Target: the antitoxin of a type II RES/Xre toxin-antitoxin system from Halopseudomonas sp.

Target sequence: MSDGIKIFEPNHCPPNGVFVYLGLPSRGQALHNAVRNGLDVRVLRDLAVLMDSNIRQVADCLDISRTTLYRRFKLGRFSSKESDAIVRMAEVLEAAVQLFDDDRDQAIRWMRSSIKGLDNKSPLDSLQTNVESQAVIELIHRLEHGVFS

Starting minibinder: DEELRAEIAILEMEIEFFLDFIPKYKKYLREFKRNRAKSRSEESREEIRRVERYYERLQVRLQRLQEELAELKRKLAQ

Predicted starting complex, target first:
Amino acid sequence: MSDGIKIFEPNHCPPNGVFVYLGLPSRGQALHNAVRNGLDVRVLRDLAVLMDSNIRQVADCLDISRTTLYRRFKLGRFSSKESDAIVRMAEVLEAAVQLFDDDRDQAIRWMRSSIKGLDNKSPLDSLQTNVESQAVIELIHRLEHGVFS
Amino acid sequence: DEELRAEIAILEMEIEFFLDFIPKYKKYLREFKRNRAKSRSEESREEIRRVERYYERLQVRLQRLQEELAELKRKLAQ
């Protein structure tokens, strides 16, 4: 079996969710330790597949320069700061897919669109800090419960 | 020059991934269609079309990556 190749139905979330697909603990001390230790570069590659994107475009959303990205791929692991940003994107993707009833294509389109409740930024443009990404998560939860901002 | 070389290296890795991924996805598509061959419902046909469109997007993405690589290599040679 080819390492790192994971096939899924294109319009849906992977069967056990985004974090399982990426090979990550979904929360708790295990996730904190994974981030502190630095995520395997294959996590970013797999995230780019889930986002219907490529490594460079995902790195741009996470403010990872080309030179840094190349260096990380040579080393095999991201820094803790970069790993935290990757987790933030994974969290937003998982929440957005849930919001759109497992319709990943629609979730991704929403994540790229300008959102009034995010000061006309897209969810993807709101991943630079934890505070911003949590605002996206909170917006998703309000939308799920019918509270529009 | 260093940033351009880094971009080229990353692009080469992405292309290598897609060259391995796309044939495997084609096999998946073949099985997906086979498993739905007995059902003639509009729902089954739409599911097949979605997987087919995704496969086509993968091919287009690979082609665009290869074109971009050629362009970046021309820039480096200048």
């Amino acid at each position: 079996m080819s390492d790192g190749i994971k096939i899924f139905e294109p319009n849906h979330c992977p069967p056990n969710g985004v974090f399982v697909y990426l090979g990550l603990p979904s929360r708790g001390q295990a996730l904190h330790n994974a981030v502190r230790n630095g995520l395997d570069v294959r996590v970013l590659r797999d995230l780019a597949v889930l986002m219907d994107s490529n490594i460079r475009q995902v790195a741009d959303c996470l403010d990872i320069s080309r030179t840094t990205l190349y260096r990380r791929f040579k080393l095999g692991r991201f820094s803790s700061k970069e790993s935290d940003a990757i987790v933030r994107m994974a969290e937003v993707l998982e929440a957005a897919v849930q919001l759109f009833d497992d319709d990943r294509d629609q979730a991704i389109r929403w994540m790229r669109s300008s959102i009034k409740g995010l000061d006309n930024k897209s969810p993807l443009d709101s991943l630079q800090t934890n505070v911003e990404s949590q605002a996206v998560i909170e917006l998703i939860h309000r939308l799920e419960h019918g509270v529009f901002s | 020059d260093e940033e351009l070389r880094a971009e080229i290296a990353i692009l080469e890795m992405e292309i290598e991934f897609f060259l391995d991924f796309i044939p495997k996805y084609k096999k998946y598509l073949r099985e997906f269609k086979r498993n739905r061959a007995k059902s003639r419902s509009e729902e089954s046909r739409e599911e097949i079309r979605r997987v087919e469109r995704y496969y086509e997007r993968l091919q287009v993405r690979l082609q665009r990556l290869q074109e971009e690589l050629a362009e970046l290599k021309r820039k480096l040679a200048q």

All structures and binding effects here are computed, not measured.

## Trial 1

Ala6Leu and Phe32Leu change the binder's first helix, where Ala6 touches target Arg66 and Thr67, and Phe32 meets target Glu9. Predicted direction for binding: downward. Leu6 also reaches target Tyr70, but Leu32 has no steady partner, and binder Glu7 loosens against Arg66, possibly through crowding.

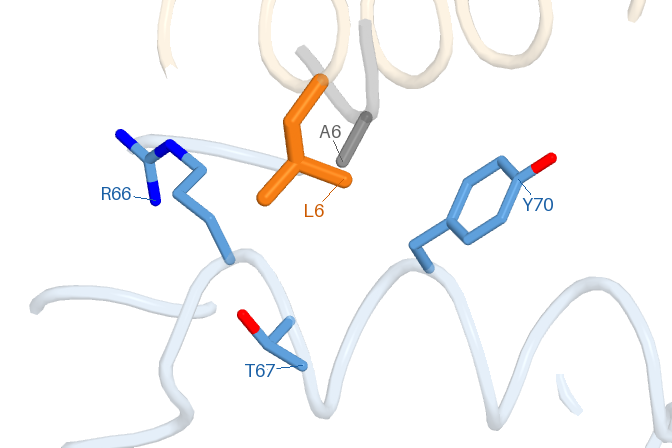
Ala6Leu beside target Arg66, Thr67 and Tyr70, with the old side chain gray, the new orange and target residues blue. Dashes in these pictures mark polar contacts in a single prediction; some don't hold up in repeat predictions, and the text doesn't count them.

## Trial 2

Glu14Thr replaces a residue that touches target Asn54, hydrogen-bonds to Ile55's backbone and salt-bridges Arg56. Leu65Phe, in the second helix, replaces one grazing Asn54 and Arg56. With both in, predicted affinity falls. The binder docks differently, Thr14 meeting target Trp110 and Phe65 meeting Leu99 and Leu143. Losing Glu14 may remove an anchor.

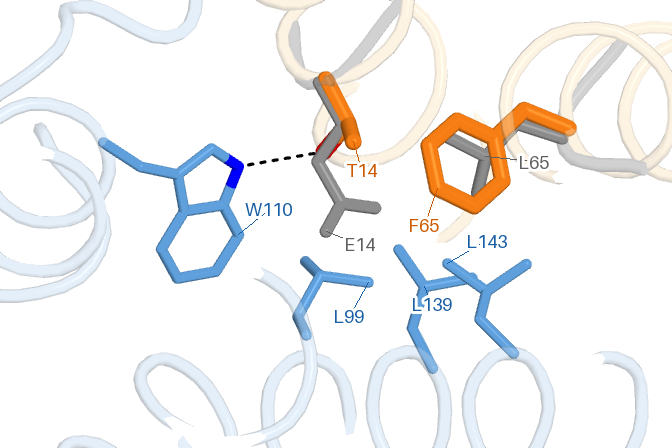
Glu14Thr and Leu65Phe near target Leu99, Trp110, Leu139 and Leu143, with the old binder laid onto the new pose.

## Trial 3

Phe32Leu returns with Arg57Lys; Phe32 touches target Glu9, and Arg57 salt-bridges target Asp52. Against the working design, still the starting sequence, predicted binding is about unchanged. Lys57 keeps the bridge while Leu32 loses contact, suggesting that positive charge suffices at 57 and the ring at 32 is dispensable.

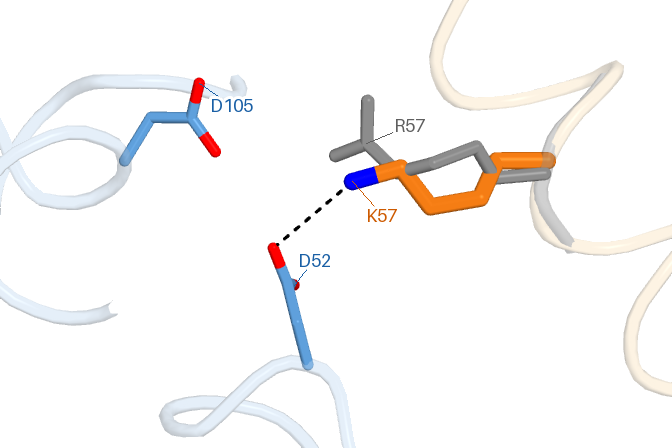
Arg57Lys near target Asp52 and Asp105.

## Trial 4

Glu7Pro and Tyr25Asp replace a glutamate bridging target Arg56 and Arg66 and a ring against target Ile7. Modelled binding heads sharply downward, and no reliable placement emerges. Proline probably disturbs the helix while removing the charge, and aspartate is a poor neighbour for isoleucine.

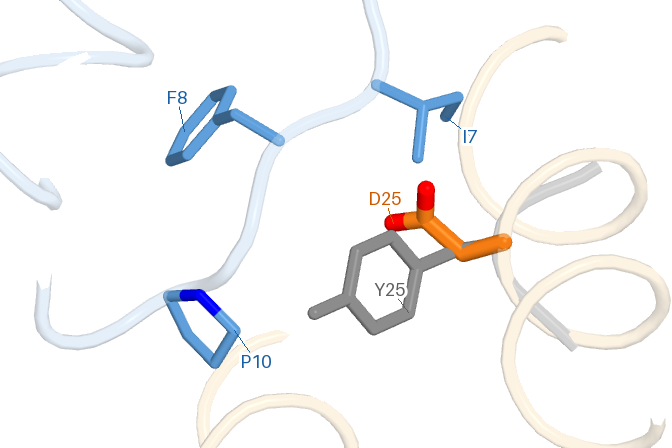
Tyr25Asp near target Ile7, Phe8 and Pro10, with the variant laid onto the earlier pose.

## Trial 5

Arg50Lys and Glu68Tyr alter the second helix, where Arg50 touches target Asn11 and Glu68 salt-bridges target Arg56. With these in, expected affinity drops. Lys50 keeps its contact, but Tyr68 only brushes Arg56, and binder Glu14 loses its bridge too. Weaker charge pairing around Arg56 is the likely cost.

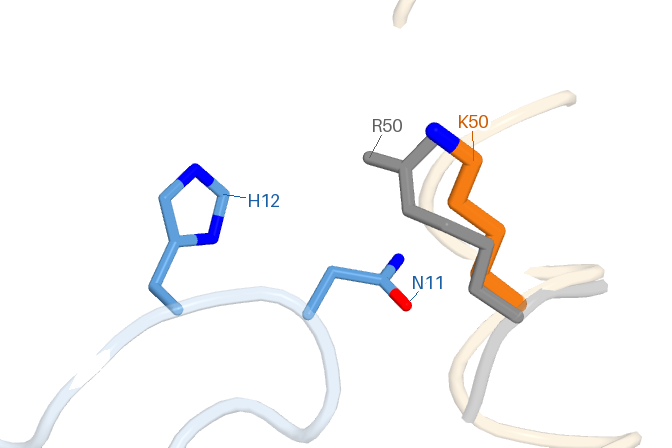
Arg50Lys near target Asn11 and His12.

## Trial 6

Ala6Thr and Glu7Tyr change neighbours that both touch target Arg66; Ala6 also meets Thr67, and Glu7 also pairs with Arg56. The predicted result is a much poorer binder. Thr6 shifts to target Tyr70. Tyr7 touches both arginines and hydrogen-bonds to Arg56, but being neutral, it probably cannot substitute for the salt bridges.

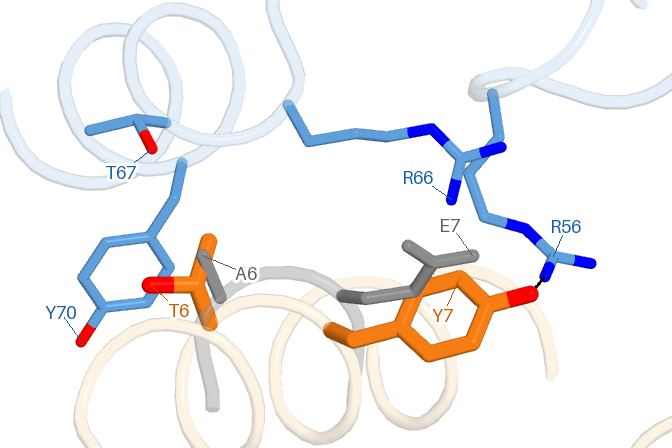
Glu7Tyr and Ala6Thr with target Arg56, Arg66, Thr67 and Tyr70.

## Trial 7

Glu7Met and Arg50Met replace the partner of target Arg56 and Arg66 and a contact with target Asn11. Computed direction for binding: downward. Met50 still reaches Asn11, whereas Met7 merely grazes Arg56, again suggesting that position 7 needs its charge.

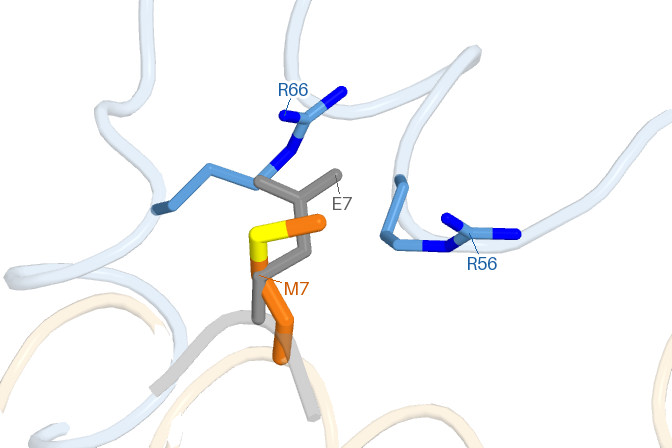
Glu7Met near target Arg56 and Arg66.

## Trial 8

Glu14Asn and Tyr25Ala shorten side chains that meet target Asn54 through Arg56 and target Ile7, respectively. Together they lower predicted affinity. Asn14 keeps the hydrogen bond to Ile55's backbone but loses the salt bridge, and Ala25 hardly reaches Ile7. Either loss could matter.

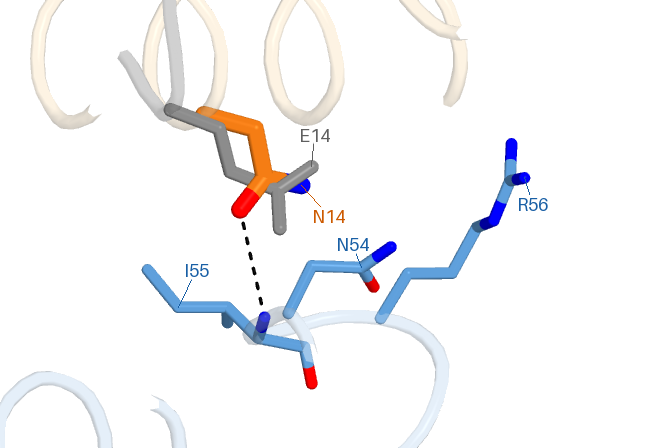
Glu14Asn with target Asn54, Ile55 and Arg56.

## Trial 9

Leu11Gln changes a residue just within reach of target Arg56, and Glu14Met changes one salt-bridged to it. The variant is predicted to bind far worse than the working design. The pose shifts, Gln11 finds no lasting partner, and Met14 touches only target Ile55. Without Glu14's polar bonds the helix probably slips, and binder Glu7 loses target Arg66.

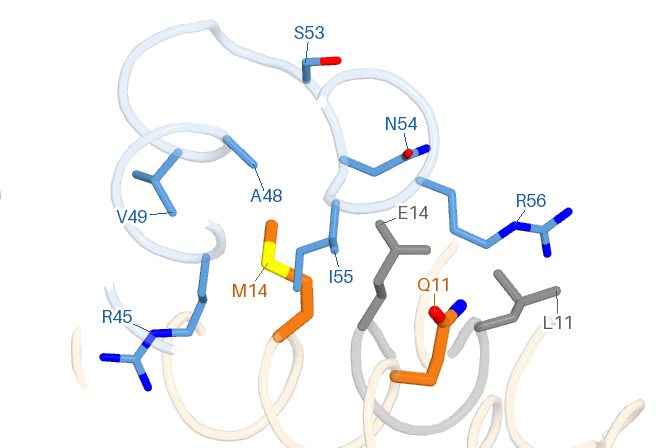
Glu14Met and Leu11Gln near target Arg45, Ala48, Val49 and Ser53 through Arg56.

## Trial 10

Ile10Val trims a residue nestled among target Arg56, Arg66, Leu69 and Tyr70, while Glu14Pro removes the link to target Ile55 and Arg56. Predicted direction: steeply downward. The binder cannot be placed with confidence. A mid-helix proline, unable to donate a backbone hydrogen bond, is the likelier cause.

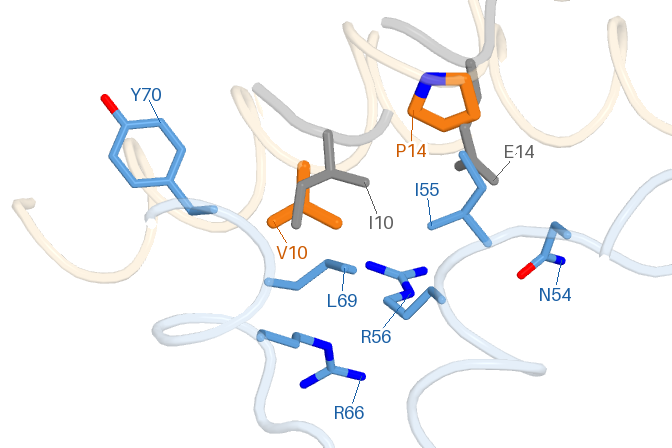
Ile10Val and Glu14Pro near target Asn54, Ile55, Arg56, Arg66, Leu69 and Tyr70.

## Trial 11

Ala6Phe and Glu14Phe put rings at positions facing target Arg66 and Thr67, and Asn54 through Arg56, respectively. With both in, modelled affinity declines. Phe6 meets target Tyr70, and Phe14 spreads across Arg45, Ala48, Val49, Asn54 and Ile55. Broader packing apparently does not repay the lost polar bonds.

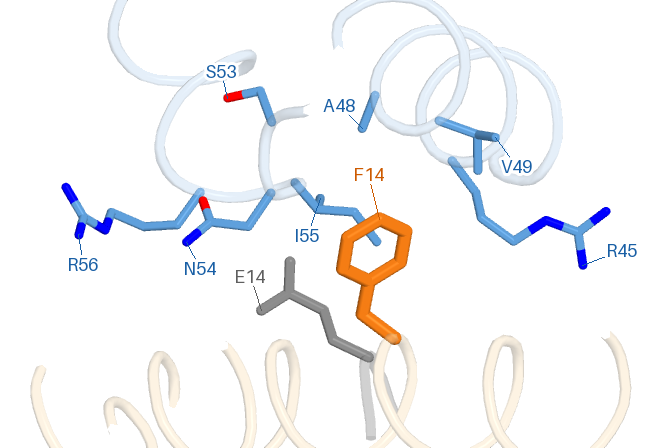
Glu14Phe near target Arg45, Ala48, Val49 and Ser53 through Arg56.

## Trial 12

Ile10Val returns with Met13His; Ile10 lies among target Arg56, Arg66, Leu69 and Tyr70, and Met13 rests against target Phe73. The pair is predicted to make a better binder and becomes the working design. Val10 trades Arg66 for Phe73, which His13 also touches. They may fit around that ring more snugly, though neither change is isolated.

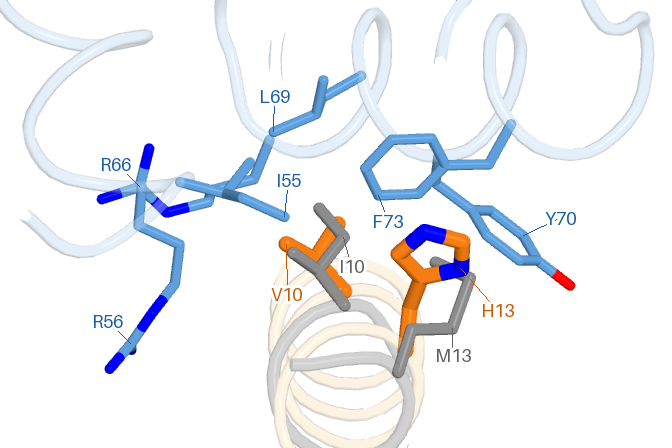
Ile10Val and Met13His with target Ile55, Arg56, Arg66, Leu69, Tyr70 and Phe73.

## Trial 13

Glu3His and Arg50Gln change residues that skim target Thr67 and touch target Asn11, respectively. Expected direction for binding: downward. Both new side chains make only glancing contact, and binder Tyr28 loses a hydrogen bond to target Glu9's backbone. The contacts offer no clear cause.

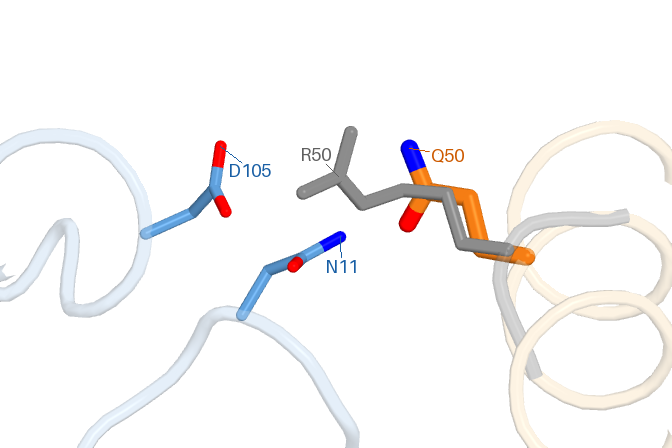
Arg50Gln near target Asn11 and Asp105.

## Trial 14

His13Phe changes the partner of target Phe73, and Lys24Glu reverses a charge skimming target Ser2 and Ile7. With these in, predicted affinity falls. Phe13 adds target Ile55 and Glu24 meets Ile5, but binder Val10 loses Tyr70 and Phe17 loses Ile5. The larger ring may displace its neighbours.

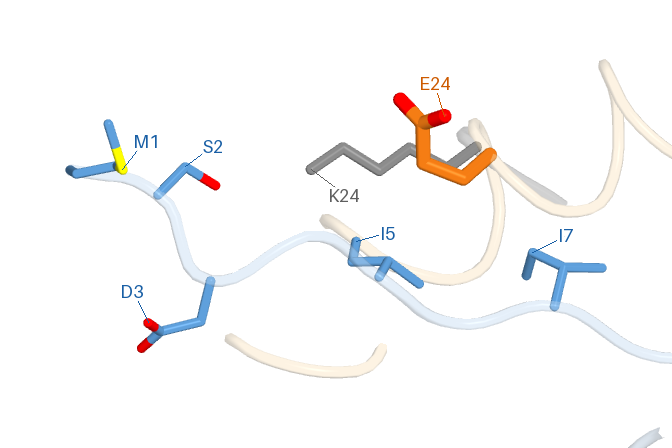
Lys24Glu near target Met1, Ser2, Asp3, Ile5 and Ile7.

## Trial 15

Val10Gln and Tyr25Phe alter residues lying against target Arg56, Leu69, Tyr70 and Phe73, and against target Ile7, respectively. Compared with the working design, this is a far poorer binder in the prediction, with no dependable pose. Pushing a polar amide into a largely hydrophobic patch is the probable problem.

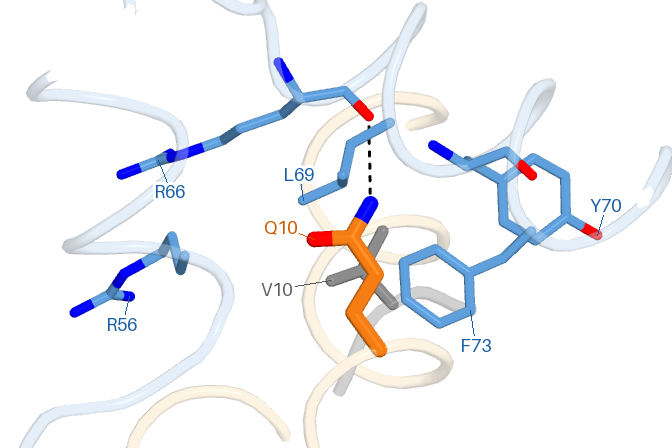
Val10Gln near target Arg56, Arg66, Leu69, Tyr70 and Phe73.

## Trial 16

Tyr25Leu and Arg50Tyr replace contacts with target Ile7 and Asn11. Predicted binding stays about level, so the working design stands. Leu25 keeps Ile7, while Tyr50 touches target Pro10 and hydrogen-bonds to Asp105. These gains may be offset as binder Phe17 loses Ile5 and Tyr28 loses its bond to Glu9.

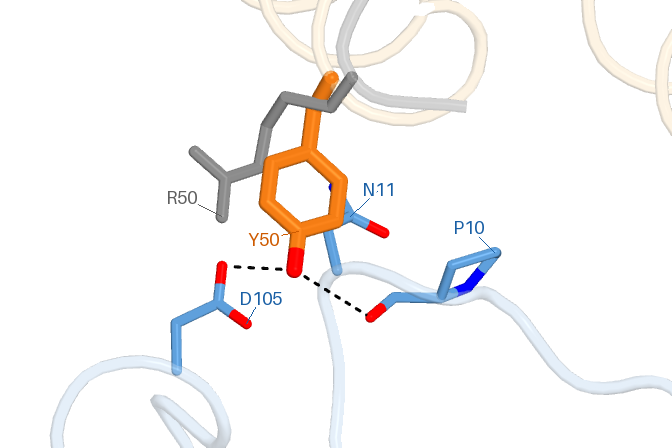
Arg50Tyr with target Pro10, Asn11 and Asp105.

## Trial 17

Tyr25Phe returns with Leu65Lys; Tyr25 touches target Ile7, and Leu65 grazes target Asn54 and Arg56. With both in, predicted affinity rises, and both join the working design. Phe25 adds target Pro10, and Lys65 hydrogen-bonds to Asn54 despite Arg56's nearby positive charge. A ring without its hydroxyl may suit this nonpolar loop surface, though the credit could be shared.

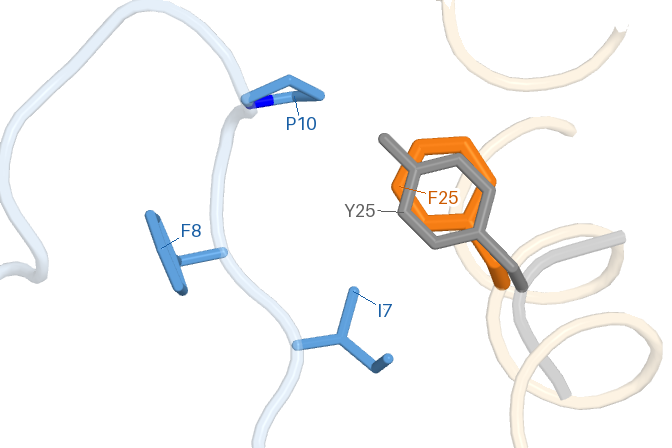
Tyr25Phe with target Ile7, Phe8 and Pro10.

## Trial 18

Asp20Leu changes a contact with target Ile5, and Phe25Tyr restores the hydroxyl beside target Ile7 and Pro10. The predicted result is a poorer binder. Leu20 keeps Ile5, but Tyr25 loses Pro10, and binder Tyr28 and Arg36 lose polar links to target Glu9. This fits a preference for phenylalanine at 25 without proving it.

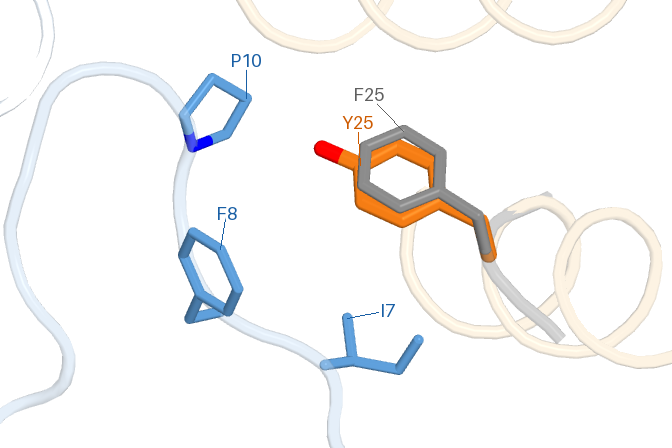
Phe25Tyr near target Ile7, Phe8 and Pro10.

## Trial 19

Asp20Glu lengthens a side chain against target Ile5, and Arg50Asn shortens one that now only skims target Asn11. Predicted direction for binding: upward, and both changes are kept. Each new residue makes only faint contact, while binder Phe21 gains target Val49. The contacts explain little, though glutamate generally favors a helix more than aspartate does.

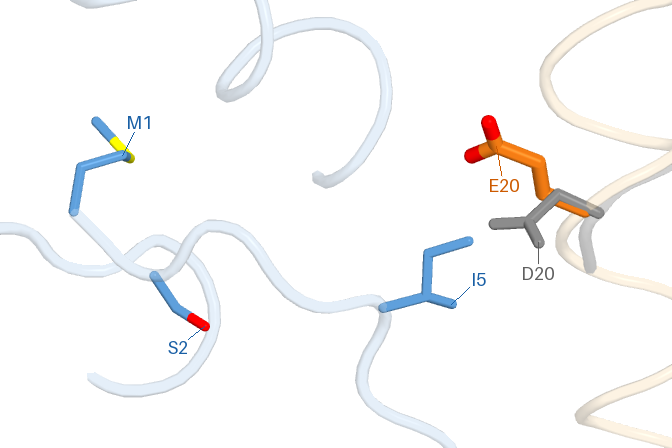
Asp20Glu near target Met1, Ser2 and Ile5.

## What the predictions favor

The best design comes from trial 19 and carries Ile10Val, Met13His, Asp20Glu, Tyr25Phe, Arg50Asn and Leu65Lys. It is predicted to bind far better than the start, with a confidently modelled interface.

Final sequence: DEELRAEIAVLEHEIEFFLEFIPKFKKYLREFKRNRAKSRSEESREEIRNVERYYERLQVRLQRKQEELAELKRKLAQ

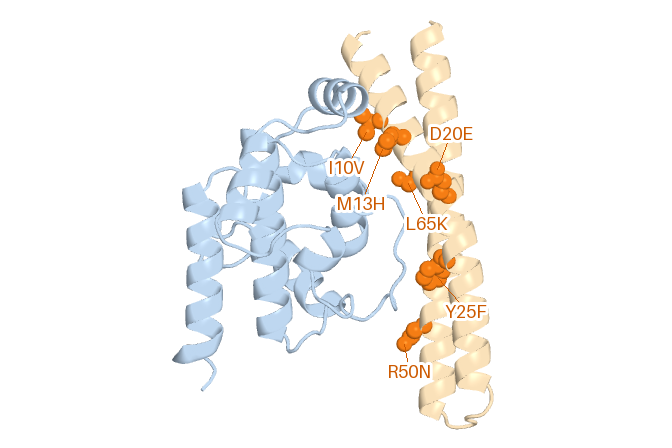
The final complex, with the target pale blue, the binder pale orange and side chains that differ from the start as orange spheres.

The predictions favor binder glutamates at 7, 14 and 68 around target Arg56, with Glu7 also bridging Arg66 and Glu14 bonding to the backbone of Ile55 and Arg56. Every variant replacing one of them fares worse, although always alongside another change. Positive residues at binder 57 and 61 pair with target Asp52, and Lys65 bonds to Asn54.

For packing, they favor a small Ala6, a compact hydrophobic residue at 10 against target Leu69 and Phe73, and histidine beside it at 13. Binder Phe17, Phe21, Phe25 and Tyr28 cover the target's N-terminal loop around Ile5 and Ile7, with Phe25, Val51 and Tyr54 meeting Pro10. Binder positions 32 and 50 appear more forgiving.

They argue against proline in the first helix, added bulk at 6, a polar residue at 10, a small or charged one at 25, and trading the salt bridges to the target's arginines for extra hydrophobic contact.